Shaping a nanobody against a Streptomyces peptidoglycan-binding domain

A surface that mixes tryptophans, tyrosines and small aliphatic residues with arginines, a histidine and a glutamate poses an awkward chemical problem. A binder has to cover the nonpolar parts without stripping water from polar groups and leaving them with no partner. The site here, spread over helices and loops of a peptidoglycan-binding domain-containing protein from Streptomyces, was of that kind. All structures and binding effects below were computed, not measured, so however reasonable they look, they remain predictions.

Target sequence: MPGEGEEEAVTLSLGSSGPEVRELQRRLEAVWAYHGRINGRFDEEVQEAVARYQSWRYVQDDPEGVYGPTTRRLLEENTPEV

Starting nanobody (VHH): EVQLVESGGGLVQPGGSLRLSCAASGFTLSDFIMSWVRQAPGKGLEWIGVISFSGRTKYNPSLKSLVTISRDNSKNTLYLQMNSLRAEDTATYYCARTTDFDSGTLIVEFDIWGQGTTVTVSS

In silico complex, binder last:
């Protein structure tokens, strides 16, 4: 199924919620960009954590604090066991 | 320009203690994950431990009882406290800014290094 990445690569940002945000929070904790609750809510703390990770990894393709395709690829590669 | 400068090394007797400092300039320490690493003469690099942006620490299990990493944000300075020093702790000690850290596997990557400070443990 060629396009699976597009359909599964939902961009997450402030206000997003659900299982994909919980997975994001777990991955961000694994790289120590996030130490908050794993509650499935993309709040300002999650936004700051995404921006922090982007700064550490020199991500420029996604907006600051937005979990877009480039940030997702790097974070998923970094956290294969999540 | 971004710079890390280690200090506080020197000659110390076995069983002694020493606190190393790492002064950062050009960036704020608490925005990054920071590490201490050492290299004994003729040996490879050995990771000592890490401190997160929020102050959480994790140490090399073989060194955990001997070292403590701390940070003074008002001085933008990182510290390594070492106790019960032994001859095998003789090394050059570096602080480094971490770009990639996996807390489960302890794989670390760095983009900025200090020049190092030498600790010699000898009677």
């Amino acid at each position: 199924m060629p396009g699976e990445g597009e359909e599964e690569a939902v961009t997450l940002s402030l206000g997003s919620s659900g299982p994909e945000v919980r997975e994001l929070q777990r991955r961000l904790e694994a790289v120590w960009a996030y130490h908050g609750r794993i509650n499935g809510r993309f709040d300002e703390e999650v936004q700051e954590a995404v921006a922090r990770y982007q700064s550490w990894r020199y991500v420029q393709d996604d907006p600051e604090g937005v979990y877009g395709p480039t940030t997702r690829r790097l974070l998923e590669e970094n956290t294969p066991e999540v | 320009e971004v710079q890390l400068v280690e200090s506080g090394g020197g000659l110390v007797q076995p069983g002694g203690s020493l606190r190393l400092s790492c002064a950062a300039s050009g960036f704020t320490l608490s925005d990054f994950i920071m590490s201490w690493v050492r290299q004994a003469p003729g040996k490879g690099l050995e990771w000592i431990g890490v401190i997160s942006f929020s102050g959480r620490t994790k140490y090399n299990p073989s060194l955990k009882s001997l070292v403590t990493i701390s940070r003074d944000n008002s001085k933008n300075t990182l510290y390594l406290q070492m106790n019960s020093l032994r001859a095998e702790d003789t090394a050059t000690y570096y602080c480094a800014r971490t770009t990639d850290f996996d807390s489960g596997t302890l794989i670390v990557e760095f983009d900025i290094w200090g020049q190092g400070t030498t600790v010699t443990v000898s009677s």

Residues are numbered sequentially along each chain, not by an antibody scheme. Each variant was made from and compared with the template, meaning the best design up to that point.

The first swap, S103F, changed a CDR3 serine that lay against the target's Trp32 and hydrogen-bonded to the backbone of its Ala30 through both main chain and side chain. The variant was predicted to bind more weakly. No reliable pose emerged, so it is only an inference that a broad, rigid ring fitted badly where the backbones came so close.

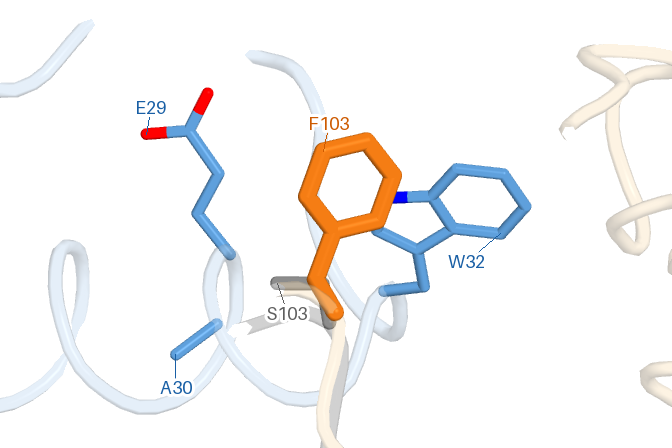
S103F beside target Glu29, Ala30 and Trp32, with the old side chain gray, the new one orange and the target's residues blue. Only one of the repeated predictions is pictured each time, with dashes for its possible hydrogen bonds; the discussion ignores those that don't recur across predictions.

F53S removed a CDR2 ring that rested on target Ala33, His35, Arg52 and Trp56. Weaker binding was predicted, and the swap was dropped. The serine variant could not be placed with confidence, but such a small polar group would probably leave most of that patch uncovered.

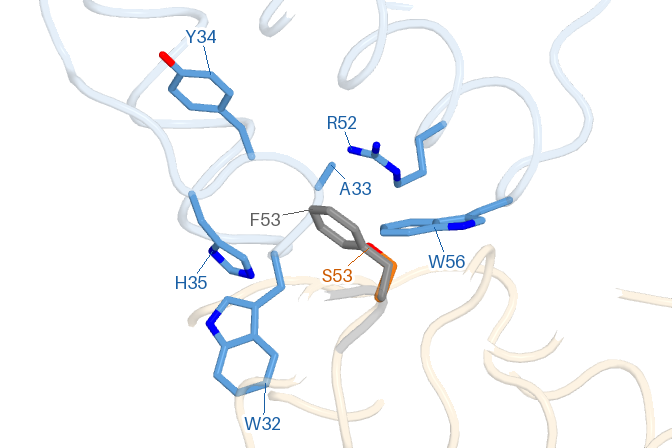
F53S laid onto the template's pose, with target Ala33, His35, Arg52 and Trp56 among the residues drawn.

Next door, S52V replaced a serine that touched the target's Trp32 and hydrogen-bonded to its His35. This variant was also expected to bind more weakly than the starting design. Its pose was uncertain, though valine has no hydroxyl to offer the histidine, and its branch may have crowded the tryptophan.

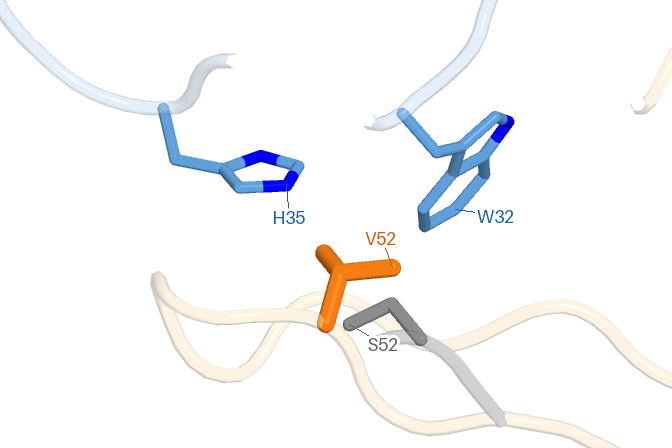
S52V with target Trp32 and His35.

In CDR3, D100F exchanged an aspartate that formed a salt bridge with target Arg57 and a hydrogen bond with Asn78. The variant was predicted to bind far more tightly and became the template. Phe100 lay against the target's Val31, Arg57 and Asn78, while Arg57 gained a backbone hydrogen bond with binder Thr99 and a salt bridge with binder Glu109. The likely benefit was that the ring buried more surface while the arginine still had polar partners. An existing salt bridge is not necessarily the best use of a position.

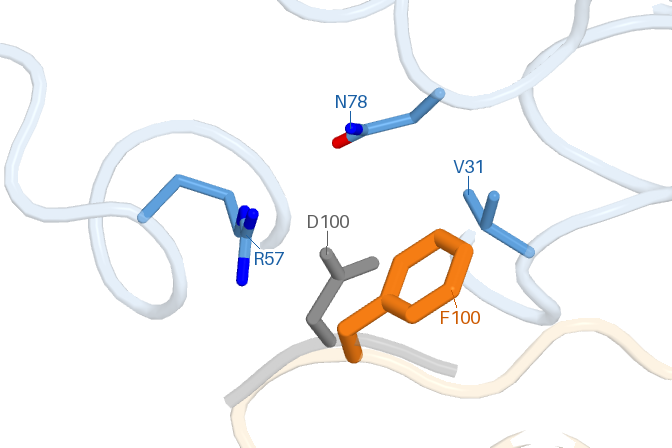
D100F among target Val31, Arg57 and Asn78.

On the Phe100 template, S103V altered the serine that bonded to target Ala30 and leaned on Trp32. Predicted binding hardly moved, so serine stayed. Valine preserved the main-chain hydrogen bond and made nonpolar contact with both residues, but the hydroxyl's bond disappeared, as did the salt bridge from binder Arg56 to target Glu29. These gains and losses may have cancelled.

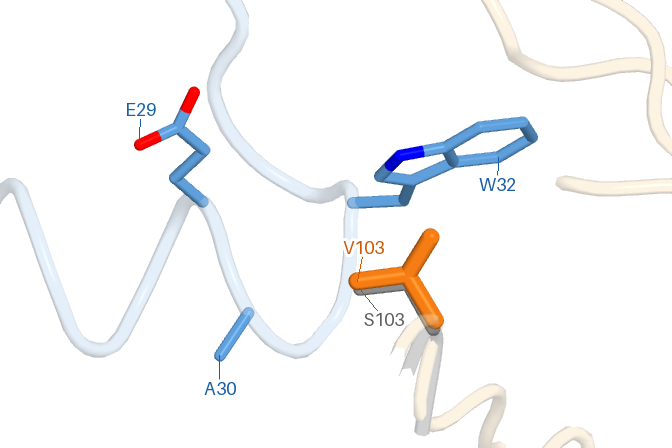
S103V near target Glu29, Ala30 and Trp32.

F53K put lysine in place of the CDR2 ring, which in this template contacted target Ala33, Tyr34, His35 and Arg52. The prediction was for much weaker binding. There was no trustworthy pose to inspect, but losing the flat aromatic face and bringing a positive charge near Arg52 could both have hurt.

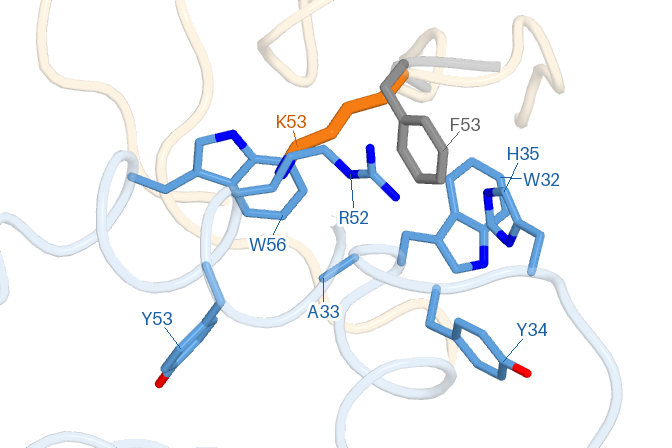
F53K superimposed on the template's pose, with nearby target residues including Ala33, Tyr34, His35 and Arg52.

E109D shortened the CDR3 glutamate that paired with the target's Arg57. Although the charge was unchanged, the variant was predicted to bind more weakly. Asp109 made no lasting contact with the target, presumably because one methylene less left its carboxylate short of the arginine.

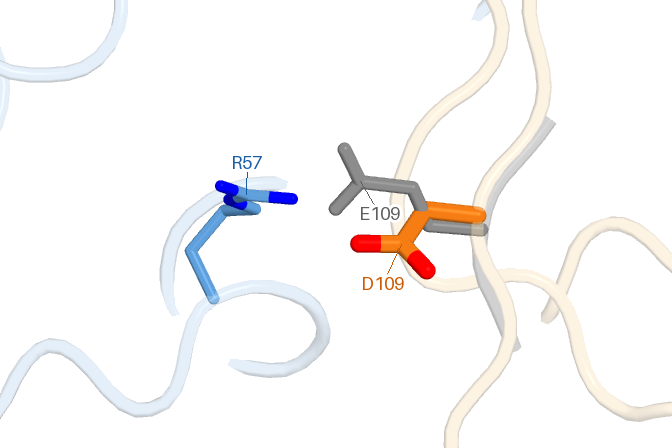
E109D and target Arg57.

With F53T, a small branched residue replaced the ring covering target Ala33, Tyr34, His35 and Arg52. Computed binding was far weaker, and phenylalanine was retained. Threonine only grazed the target's Arg52 and Trp56. In addition, binder Ser52 lost its hydrogen bond to His35, and binder Arg56 its salt bridge to Glu29. Since serine, lysine and threonine all fared poorly, the ring probably both filled this patch and helped hold the rest of CDR2 in position.

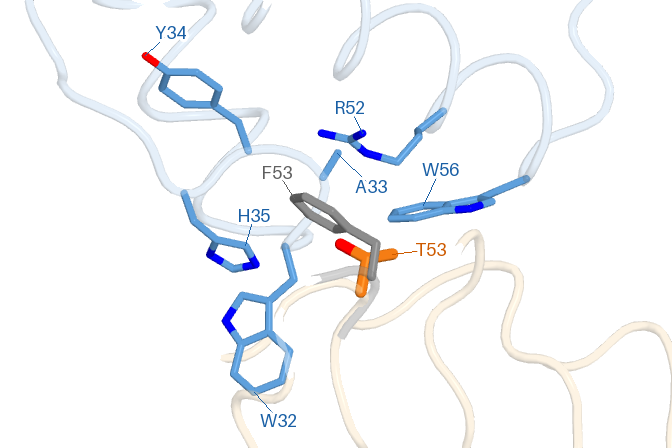
F53T facing target Ala33, Tyr34, His35, Arg52 and Trp56.

D102L changed a CDR3 aspartate that merely brushed the target's Ala30. This variant was predicted to bind more tightly and took over as the template. Leu102 settled against Ala30. An alanine methyl gives a carboxylate nothing in return for lost water, so a hydrocarbon side chain was plausibly the better neighbour.

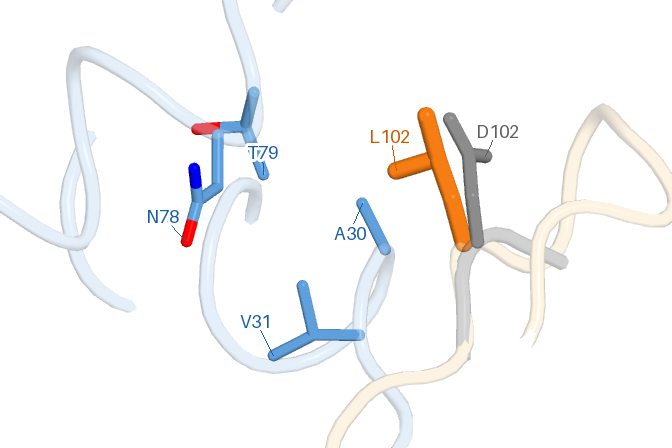
D102L alongside target Ala30, Val31, Asn78 and Thr79.

Farther along CDR3, D111V replaced an aspartate hydrogen-bonded to target Tyr58. Binding was predicted to weaken. Valine found no stable contact, binder Ile33 came away from target Trp32, and the salt bridge between binder Glu109 and target Arg57 was lost. The simplest reading is that the tyrosine needed a polar partner here.

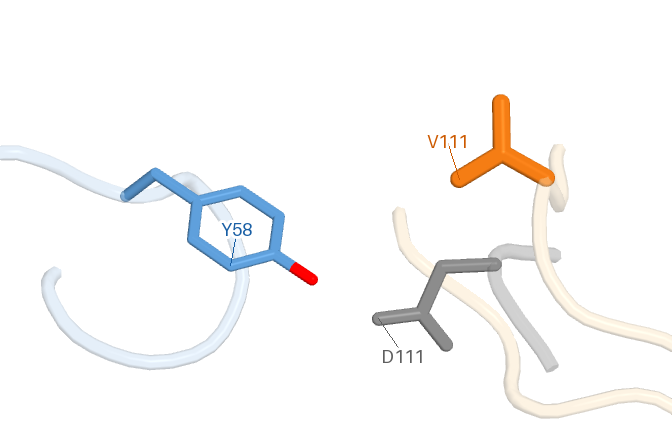
D111V and target Tyr58.

L102I swapped the leucine resting on target Ala30 for its isomer. The variant was expected to bind more weakly, so leucine remained. Ile102 made only glancing contact with the target's Ala30, Val31, Asn78 and Thr79, and binder Phe100 lost its packing on Val31. Shape apparently mattered as well as hydrophobicity, with a branch next to the backbone putting the bulk in a less useful place.

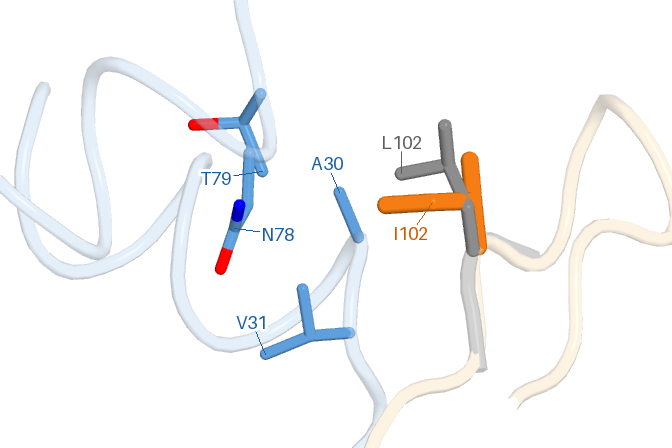
L102I with target Ala30, Val31, Asn78 and Thr79.

In CDR1, F32L replaced a phenylalanine lying against the target's Trp56. The variant was predicted to bind about as tightly as the template and was not carried forward. Leucine scarcely reached Trp56, but binder Asp31 gained packing and a salt bridge with target Arg52, which may have made up the difference.

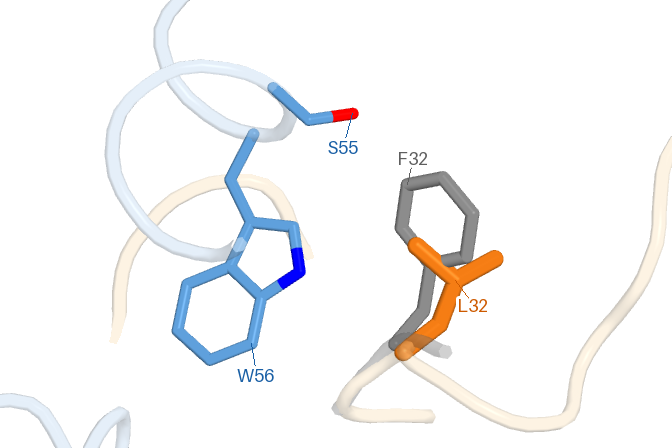
F32L beside target Ser55 and Trp56.

D31I/T99F changed two loops at once. Asp31 in CDR1 had a backbone hydrogen bond with target Trp56, and Thr99 in CDR3 had one with target Arg57. Together the swaps were predicted to tighten binding, and both entered the template. Ile31 kept its backbone bond and added packing on the target's Arg52, while Phe99 lay against Arg57 and Tyr58. Binder Phe53 picked up contact with target Tyr34, a contact that came and went between models, whereas Phe100 left target Val31 and Glu109 lost its salt bridge to Arg57. Added nonpolar burial probably outweighed those losses, but neither swap was tested alone, so the credit cannot be divided.

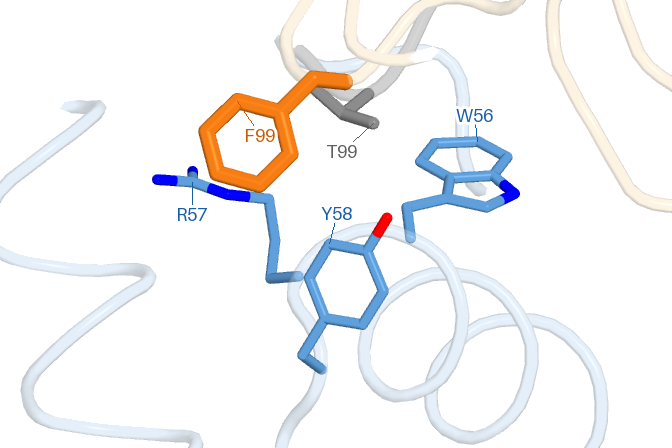
The T99F swap with target Trp56, Arg57 and Tyr58.

S103K placed a long, charged side chain where serine hydrogen-bonded to target Ala30 and touched Trp32. Predicted affinity was essentially unchanged, and the template kept its serine. Lysine retained the main-chain bond, lay along the target's Glu29, Ala30 and Trp32, and formed a salt bridge with Glu29. That may only have repaid the loss of the hydroxyl's bond and the cost of desolvating and ordering a flexible side chain.

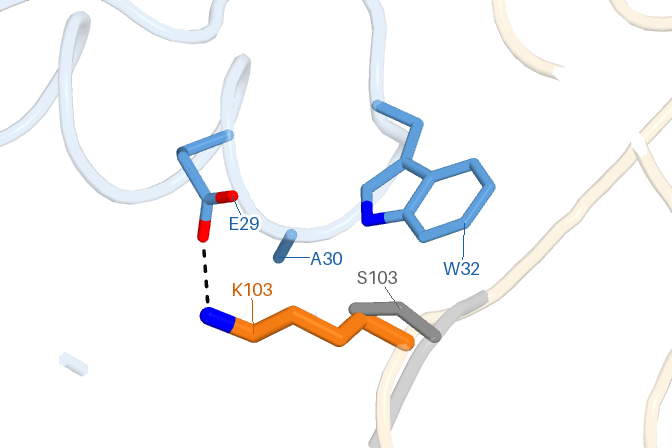
S103K next to target Glu29, Ala30 and Trp32.

T98V turned a hydroxyl into a methyl on a CDR3 residue that had no consistent contact with the target. The variant was predicted to bind more tightly and became the template. Val98 had no such contact either, so the interface contacts do not explain the result. An effect on the loop's own packing or shape is possible.

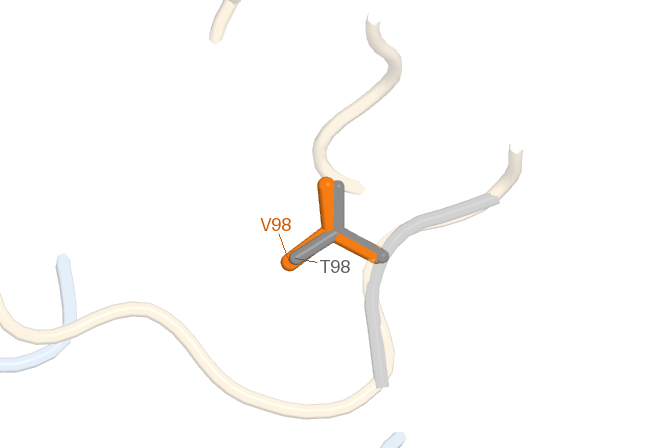
T98V, with no target residue close enough to be drawn.

D111I put isoleucine in place of the aspartate that hydrogen-bonded to the target's Tyr58. Modelled binding was weaker, and the swap was set aside. Isoleucine only skimmed the tyrosine, and binder Ser52 lost its packing on target His35. As with valine, a branched hydrocarbon seemed unable to replace the hydrogen bond.

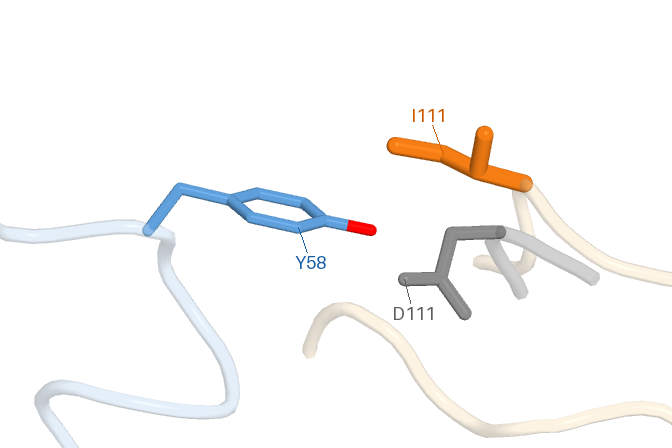
D111I and target Tyr58.

The best design overall carried D31I/T98V/T99F/D100F/D102L. It was predicted to bind far more tightly than the starting nanobody, and its interface was modelled with confidence.

Final sequence: EVQLVESGGGLVQPGGSLRLSCAASGFTLSIFIMSWVRQAPGKGLEWIGVISFSGRTKYNPSLKSLVTISRDNSKNTLYLQMNSLRAEDTATYYCARVFFFLSGTLIVEFDIWGQGTTVTVSS

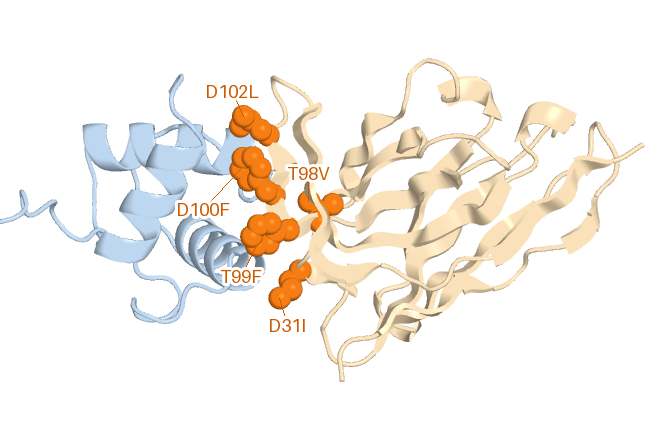
The whole final complex, with the target pale blue, the binder pale orange and the side chains that differ from the start as orange spheres.

Taken together, the predictions favored a largely hydrophobic stretch in CDR3: Phe99 on target Arg57 and Tyr58, Phe100 on Arg57 and Asn78, Phe101 on Trp32, and Leu102 on Ala30. The ring at binder position 100 gave the largest predicted gain, and valine was preferred to threonine at 98 for reasons that stayed unclear. In CDR1, Ile31, favored jointly with Phe99, covered target Arg52, while Phe32 and Ile33 lay on Trp56. In CDR2, the predictions favored the aromatic Phe53 over the patch around target Ala33 and His35. The binder's Val50, Arg56 and Lys58 also surrounded target Trp32, though they were never varied.

Polar side chains were favored where they made specific hydrogen bonds, namely binder Ser52 to target His35 and binder Asp111 to target Tyr58. Binder position 103 tolerated valine or lysine, both of which kept the backbone bond to target Ala30, and position 32 tolerated leucine. The binder changes to avoid, on these predictions, were small polar residues or lysine at 53, branched hydrocarbons at 52 or 111, isoleucine in place of leucine at 102, a bulky ring at 103, and a shorter acid at 109 while it was paired with the target's Arg57.